# A helical minibinder for a PIN-family toxin component

How can a small helical protein cover exposed hydrocarbon while also satisfying the charges and backbone polar groups around it? That was the chemical problem posed by this site on a putative toxin-antitoxin system toxin component of the PIN family, from Desulfovibrionales. The site combined hydrophobic helical side chains, a neighboring glutamate and arginine, and a loop of mostly small residues.

Target sequence: MTKAERFVIDSNVLISAALRASGPPAGLLEALHRSTAVLLFSHETQAELVSRLMKNKFDRYVSVPMRQRFLAQLDAVSEYVPIVNRPMGCRDPEDDIFLETAVNGNADCLITGDKDLLAMHPFQGIPILLPAQGLMLFFSG

Starting binder, 93 residues: SEKRRKELLKYLADVIKDRRDVEKEVVKGLREMKAQLKAQLAAAKASGKASGETIKELEDDIAEVDRMIEKAHAFFADLISRAIAEVAFQLAQ

Backbone model:
């Protein structure tokens, strides 16, 4: 069992953790913050997260200041990776940025609930895992 | 107020249930991993061709999964304890 240190996490998983504070996404983020692991972003994946999380439709669930605090907490454990928006073969081309970030960042895994991304597992040797599977990795070593 | 107390106790019950449900999902995955390793170990022993090093590595991997299960239980127990302490603090105000 190899300890995972470098994670790419799909925006939907991060948004779920920010808004509901429940389920495997919330547990995953808590484990990540308690560990030495880093969260890999490109500017493109970070911009997608910010754009989606800060939509007005979420105001009634989690206040703007609370969502901003969530983003600041993620940034504190993040490492930024340059990408060039190279096609990676996703059915939805907008998801290519997660794969490119994972490849360029030497990710140990990519965490997603997206069936199309999960079907690409493993991608260039990078495991693509569900949130609960990713959470298991924090208990190794 | 009574309304605030009821809301806090409902929140705590929901959080405890959620943490236990996630714990069950994670531990189930770890037990499945352990079952796969045990099957590999049994096949390696039955073949008669596996080295002692290969058998030891499988045994060490199984022991590691057992430690992972223990760590998972401790992680979720701590999350629940923190939720209880948070609600207790809010109720005292």
């Amino acid at each position: 069992m190899t300890k995972a240190e470098r994670f790419v996490i799909d925006s939907n998983v991060l948004i779920s953790a920010a808004l509901r504070a429940s389920g495997p996404p919330a547990g995953l983020l808590e484990a990540l913050h308690r560990s030495t692991a880093v969260l890999l972003f490109s500017h493109e994946t970070q911009a997608e997260l910010v754009s989606r999380l800060m939509k007005n439709k979420f105001d009634r669930y989690v206040s703007v200041p609370m969502r901003q605090r969530f983003l600041a907490q993620l940034d504190a454990v993040s490492e930024y990776v340059p990408i060039v928006n190279r096609p990676m073969g996703c059915r939805d081309p907008e998801d290519d940025i997660f794969l490119e970030t994972a490849v360029n960042g030497n990710a140990d895994c990519l965490i997603t609930g997206d069936k199309d991304l999960l079907a690409m597992h493993p991608f260039q040797g990078i495991p693509i895992l569900l949130p609960a599977q990713g959470l298991m990795l924090f208990f190794s070593g | 107020s009574e309304k605030r107390r009821k809301e806090l106790l409902k929140y705590l019950a929901d959080v405890i249930k959620d943490r236990r449900d996630v714990e069950k999902e994670v531990v189930k995955g770890l037990r499945e991993m352990k079952a796969q390793l045990k099957a590999q170990l049994a096949a390696a022993k039955a073949s008669g061709k596996a080295s002692g090093e290969t058998i030891k590595e499988l045994e060490d991997d199984i022991a590691e999964v057992d430690r992972m299960i223990e760590k998972a239980h401790a992680f979720f127990a701590d999350l629940i304890s923190r939720a209880i302490a948070e609600v207790a603090f809010q109720l005292a105000q």

All structures and changes in binding described here came from a computational model's assessment of predicted interfaces, and none was measured.

The binder's helix 1 ran from the target's loop at Ser22 and Gly23 past Ala132, Leu135 and Met136. Its helix 2 crossed the target's Phe139 and reached Glu30 and Arg34. Each candidate carried one or two mutations in the binder and was compared with the incumbent, the best design up to that point.

## Contacts along both helices

The first candidate combined D18L and L30E in helix 1. Asp18 had rested against target Ser22 and hydrogen-bonded to the Gly23 backbone, while Leu30 had touched target Met136. Predicted affinity fell sharply, and the binder could not be placed reliably. Losing a hydrogen bond and putting a charge beside methionine were both plausible costs, but the pair did not separate them.

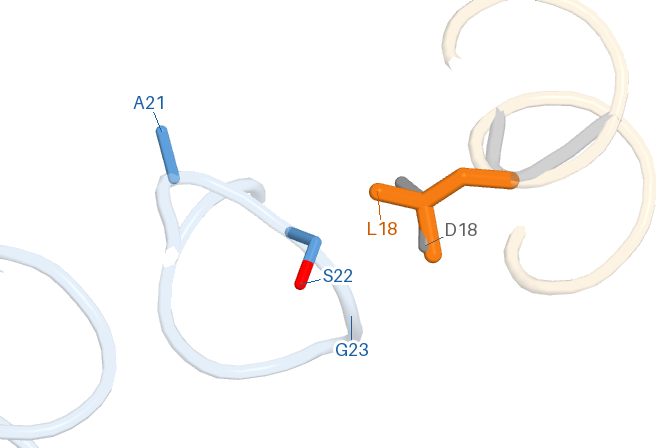
D18L, overlaid on the earlier pose near target Ala21, Ser22 and Gly23, with the old side chain gray, the new one orange and target residues blue. In every panel, a dashed line is a polar contact in that particular model; the discussion ignores those that don't recur across predictions.

M68L and K71W came next, in helix 2. Met68 had spanned the target's Met1, Phe139 and Ser140, and Lys71 had lain along Phe139. This candidate was expected to be a much weaker binder, and its position on the target was uncertain. A branched leucine and a bulky indole may have fitted less readily than two flexible chains, though either could have been responsible.

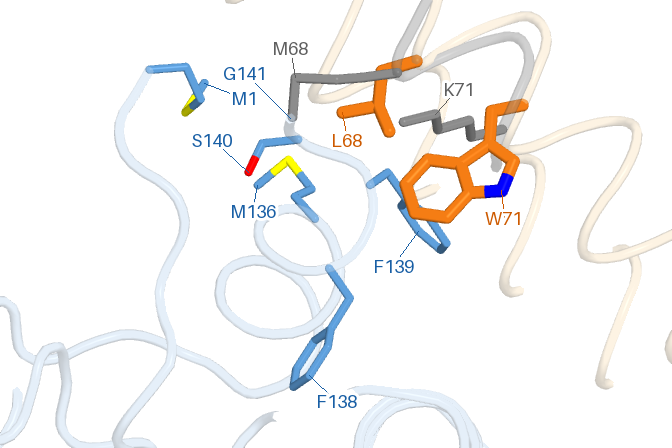
M68L and K71W, overlaid on the earlier pose near target Met1, Phe139 and Ser140.

F75M replaced a helix 2 ring that touched the target's Glu30, Ala31, Arg34 and Phe139. The mutation was computed to be strongly unfavorable, with no dependable binding geometry. Methionine kept the hydrophobic character, which suggested that the flat, rigid shape of phenylalanine mattered too.

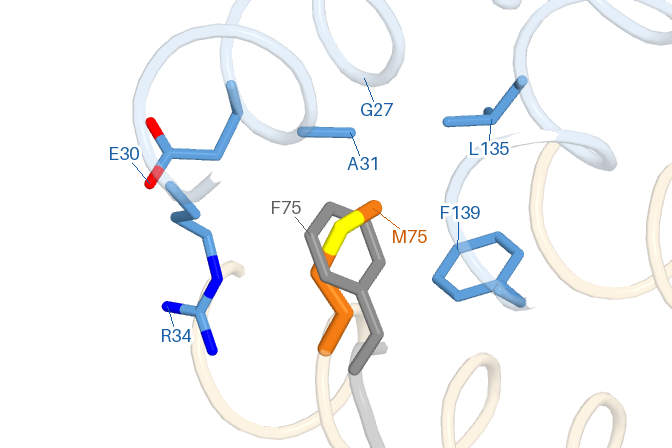
F75M among target Glu30, Ala31, Arg34 and Phe139.

Another candidate paired F75Q, at that same position, with D61L, where the binder's aspartate had only grazed target Met1. Predicted affinity decreased steeply, and no clear docking arrangement emerged. Losing the ring was the likelier cause given the methionine result, although D61L was not tested alone.

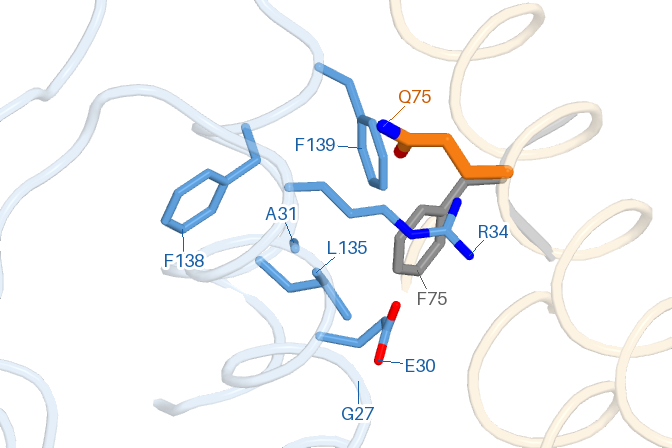
F75Q, overlaid on the earlier pose near target Glu30, Ala31, Arg34 and Phe139.

E25D and E64F altered one glutamate in each helix. Glu25 had leaned on target Ala132, and Glu64 had hydrogen-bonded to the backbone of target Gly141. Together they were expected to hurt badly, and the modelled complex was unreliable. Aspartate might have fallen short of Ala132, or the ring might have crowded the target's chain ends.

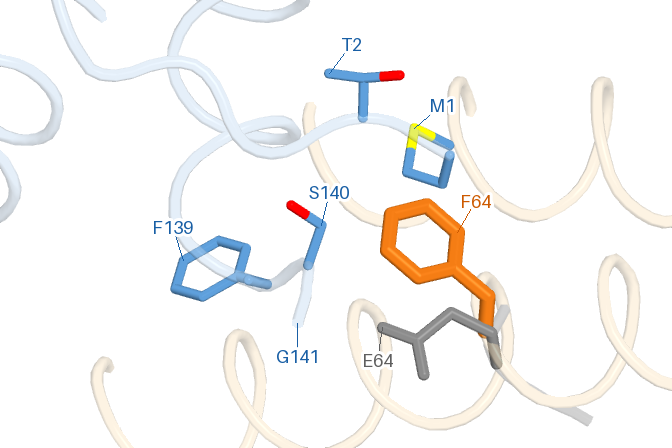
E64F, overlaid on the earlier pose near target Met1, Ser140 and Gly141.

A72L enlarged a helix 2 alanine whose methyl group met target Phe139. Predicted affinity fell a long way, and the binder lacked a well-defined placement. The helix probably approached that ring too closely to accommodate leucine easily. The starting design was still the incumbent.

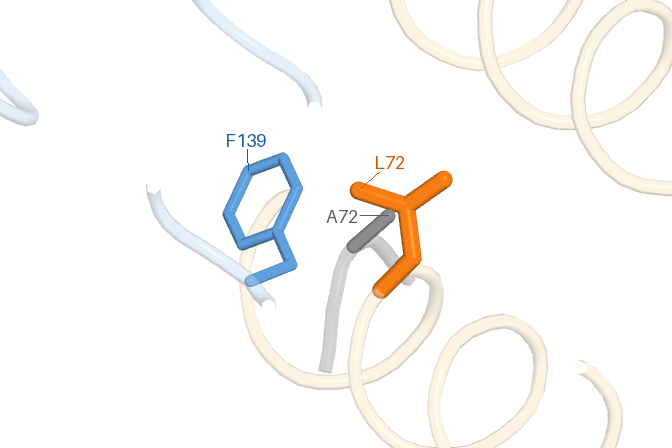
A72L, overlaid on the earlier pose beside target Phe139.

## Helix 1 and the target's serine-glycine loop

R19W exchanged a binder arginine that had only brushed target Ala21 and Ser22. Predicted affinity rose, and this candidate became the incumbent. Trp19 lay across the target's Ser22, Ala26 and Gly27, whose small size probably let the broad indole settle close to the backbone. The binder's Asp18 traded its hydrogen bond to Gly23 for one to Ser22 and a salt bridge with target Arg20, while its Phe75 gained contact with target Leu135. These adjustments may have contributed as well.

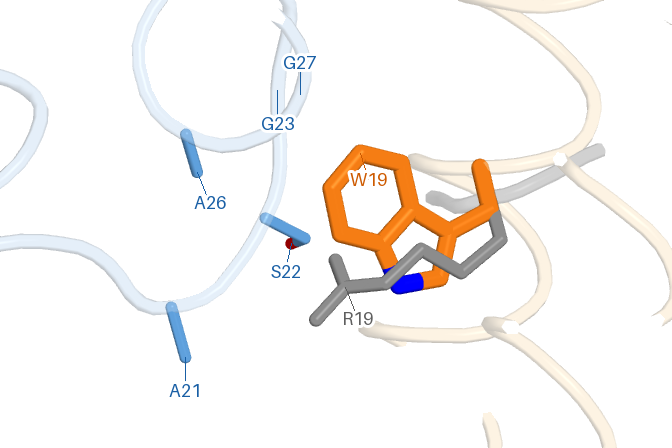
R19W beside target Ala21, Ser22, Ala26 and Gly27.

With Trp19 in place, V22A was combined with A72I. The binder's Val22 had covered target Gly23 and Pro24, and Ala72 had met Phe139. The result was expected to be a weaker binder. Both new residues kept those partners and Trp19 reached Gly23, but the binder's Val26 lost touch with Phe139. Extra bulk at 72 may have displaced that contact, in keeping with the leucine result, though the smaller residue at 22 could also have had a cost.

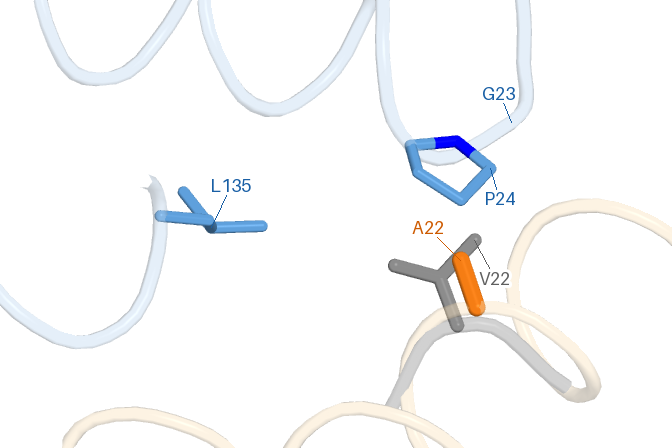
V22A near target Gly23, Pro24 and Leu135.

W19Y put a different aromatic in place of the indole covering target Ser22, Ala26 and Gly27. It was computed to be highly unfavorable. Tyr19 still touched Ser22 and hydrogen-bonded to the target's Ala21 backbone, but it no longer reached Ala26 or Gly27. Covering those two residues appeared to be worth more than the new hydrogen bond, and Trp19 stayed.

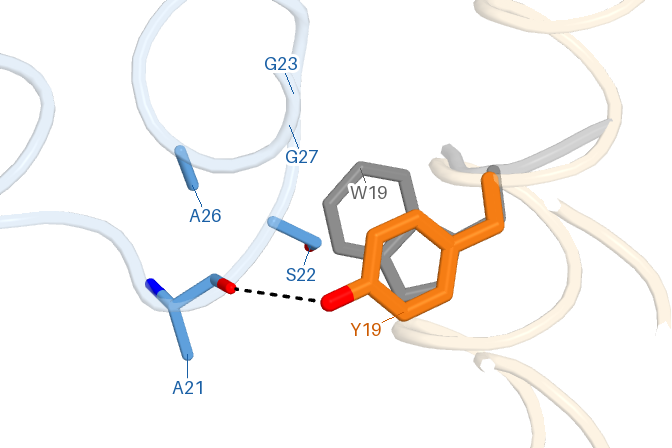
W19Y beside target Ala21, Ser22, Ala26 and Gly27.

## Helix 2, from the aromatic cluster to its edges

F76Y and R82A were made together. Phe76 had contacted target Leu135, while Arg82 had formed a salt bridge with target Glu30, close to the like charge of Arg34. Predicted affinity decreased greatly, leaving the binding mode unresolved. Any relief of repulsion was apparently outweighed by the lost salt bridge, by a hydroxyl in hydrophobic surroundings, or by both.

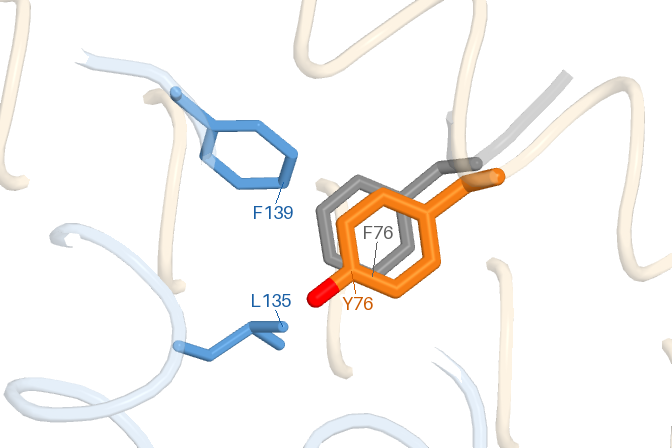
F76Y near target Leu135 and Phe139.

F75G removed the side chain that now touched the target's Glu30, Ala31, Arg34, Leu135 and Phe139. The mutation was expected to hurt severely, and no trustworthy complex was obtained. Glycine presumably left a cavity and may have loosened the helix. Like methionine and glutamine, it offered no ring to bridge the two target helices.

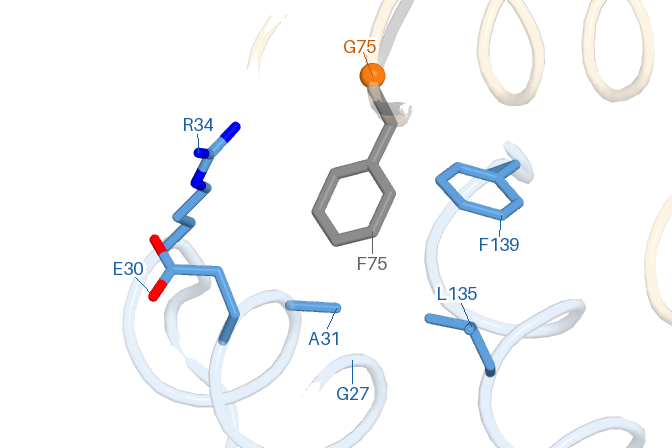
F75G, overlaid on the earlier pose near target Glu30, Arg34, Leu135 and Phe139.

E64L replaced a glutamate that, in the incumbent, touched target Met1 and hydrogen-bonded to the Gly141 backbone. Predicted affinity was essentially unchanged, so the mutation was not kept. Leu64 contacted Met1 and Ser140 without that bond. Either the bond contributed little or the new packing made up for it.

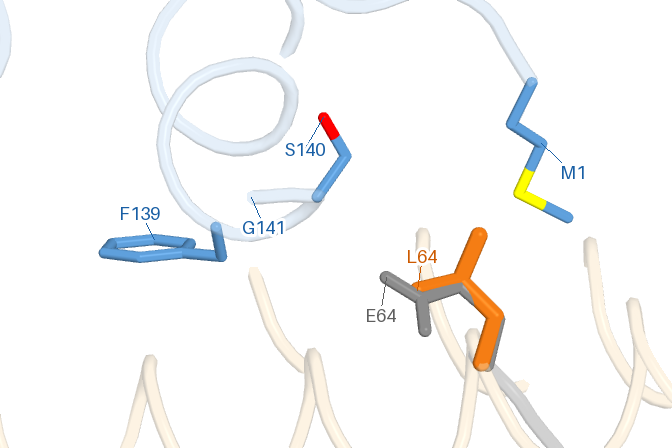
E64L near target Met1, Ser140 and Gly141.

D78E lengthened the binder's acidic side chain that paired with target Arg34. It was computed to be about neutral, and the incumbent retained Asp78. Glu78 formed the same salt bridge, suggesting that the flexible arginine could meet a carboxylate at either length.

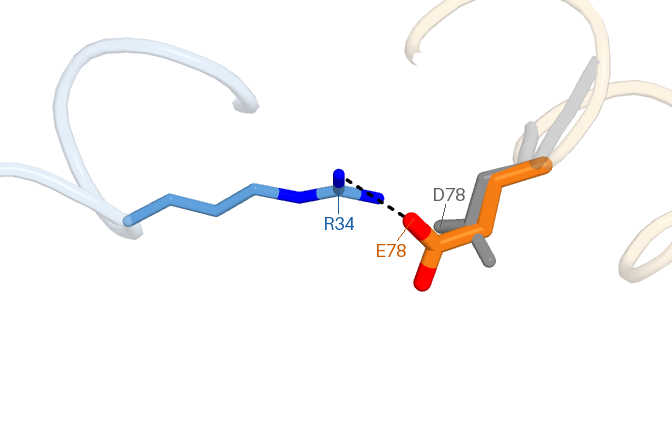
D78E beside target Arg34.

## The flanks of the interface

V15T and L79F changed one residue in each helix. Val15 had skimmed target Ser22, and Leu79 had rested on target Glu30. This candidate was expected to be a far weaker binder. Thr15 still skimmed Ser22 and Phe79 still lay against Glu30, so the contacts did not explain the loss.

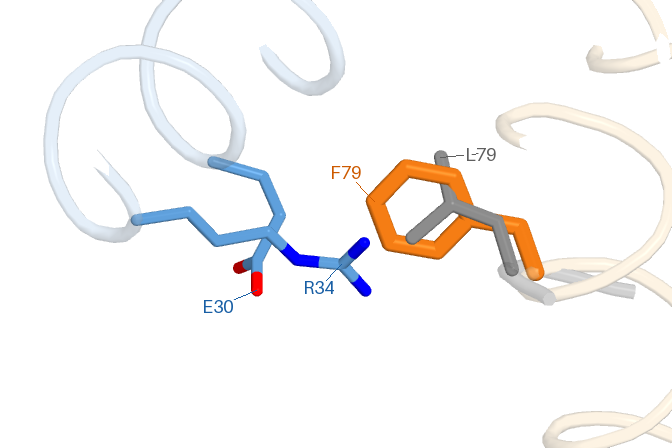
L79F beside target Glu30 and Arg34.

In the next candidate, L30G removed the binder's leucine next to target Met136, and M68Q replaced the methionine spanning target Met1, Phe139 and Ser140. Predicted affinity fell. Gly30 made only a faint contact with Met136. Gln68 touched Met136, Phe139 and Ser140 and hydrogen-bonded to the serine, but both it and the binder's Met33 had lost Met1. Reduced hydrophobic coverage probably outweighed the polar gain, though the blame could not be divided.

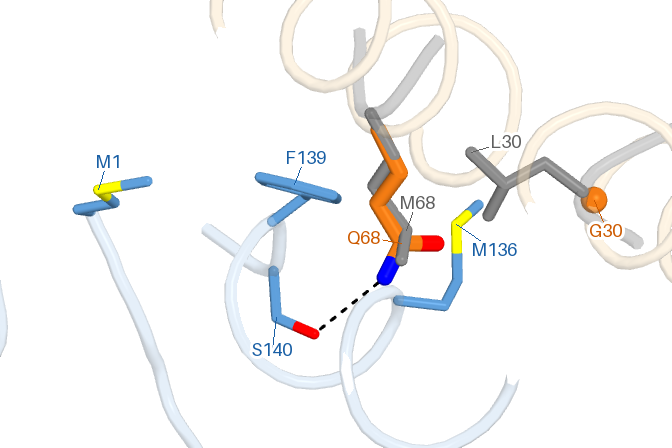
M68Q and L30G near target Met1, Met136, Phe139 and Ser140.

V22T and E57K followed. The binder's Val22 had covered target Gly23 and Pro24, whereas Glu57 had no persistent partner on the target. Predicted affinity increased, and both mutations passed into the new incumbent. Thr22 kept the same contacts, and Lys57 just reached target Met1. Threonine preserved valine's branched shape while adding polarity near a loop, and lysine changed the local charge, but the contacts showed no clear cause and neither mutation was isolated.

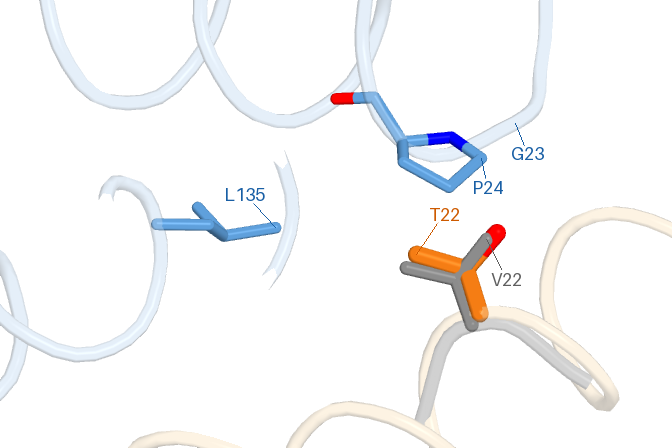
V22T near target Gly23, Pro24 and Leu135.

D61E and E64M were then tried in helix 2. Asp61 had grazed target Met1, and Glu64 had touched Met1 while bonding to the Gly141 backbone. Predicted affinity held about level, and neither was adopted. Glu61 had no lasting target contact, Met64 stayed against Met1, and the binder's Lys71 took up a hydrogen bond to the Gly141 backbone. As with E64L, this edge seemed able to trade one interaction for another.

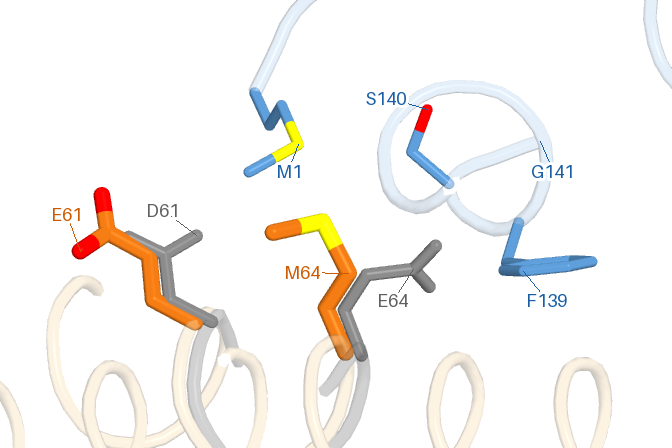
E64M and D61E near target Met1, Ser140 and Gly141.

D18N and M33L both lay in helix 1. Asp18 had formed a salt bridge with target Arg20 and a hydrogen bond with Ser22, and Met33 had touched target Met1. The pair was expected neither to help nor to hurt appreciably, and the incumbent stood. Asn18 lost the salt bridge but kept its contact and bond with Ser22, which also gained a hydrogen bond from the binder's Val15 backbone. Leu33 still met Met1. The charge at 18 therefore seemed dispensable in this combination.

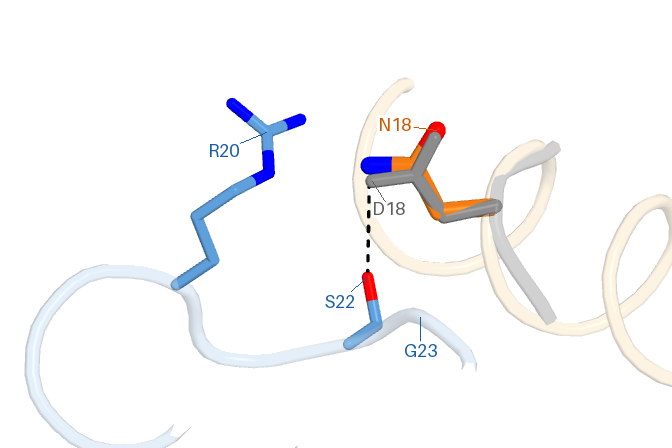
D18N beside target Arg20, Ser22 and Gly23.

## The resulting interface

The best design overall carried R19W, V22T and E57K. It had a confidently modelled interface and was expected to be a much stronger binder than the starting design.

Final sequence: SEKRRKELLKYLADVIKDWRDTEKEVVKGLREMKAQLKAQLAAAKASGKASGETIKKLEDDIAEVDRMIEKAHAFFADLISRAIAEVAFQLAQ

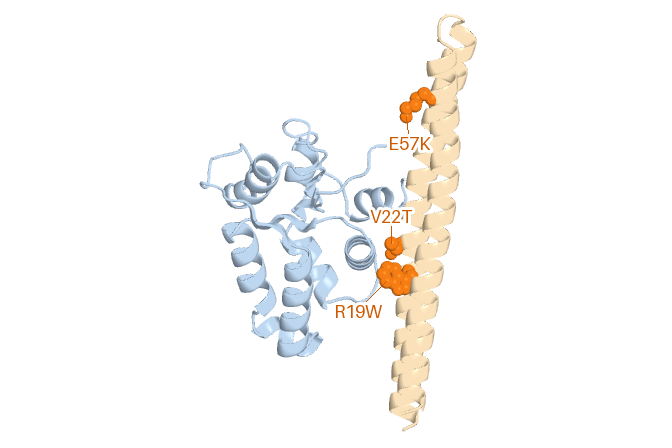
The whole final complex, with the target pale blue, the binder pale orange and the side chains that differ from the start as orange spheres.

The predictions favored two aromatic anchors on the binder: Trp19 across target Ser22, Gly23, Ala26 and Gly27, and Phe75 between the target helices bearing Arg34 and Phe139. They also favored a small Ala72 against target Phe139. Evidence from paired mutations, which was less specific, supported keeping hydrophobic Leu30, Met68, Phe76 and Leu79 in the binder, along with Arg82 opposite target Glu30. Threonine at 22 and lysine at 57 were favored as a pair.

The edges allowed more choice. Binder position 78 accepted either acid opposite target Arg34, position 64 accepted glutamate, leucine or methionine, and Asn18 with Leu33 was tolerated. The predictions argued against shrinking the indole at 19, replacing the ring at 75, adding bulk at 72, or giving up broad packing for a single new hydrogen bond.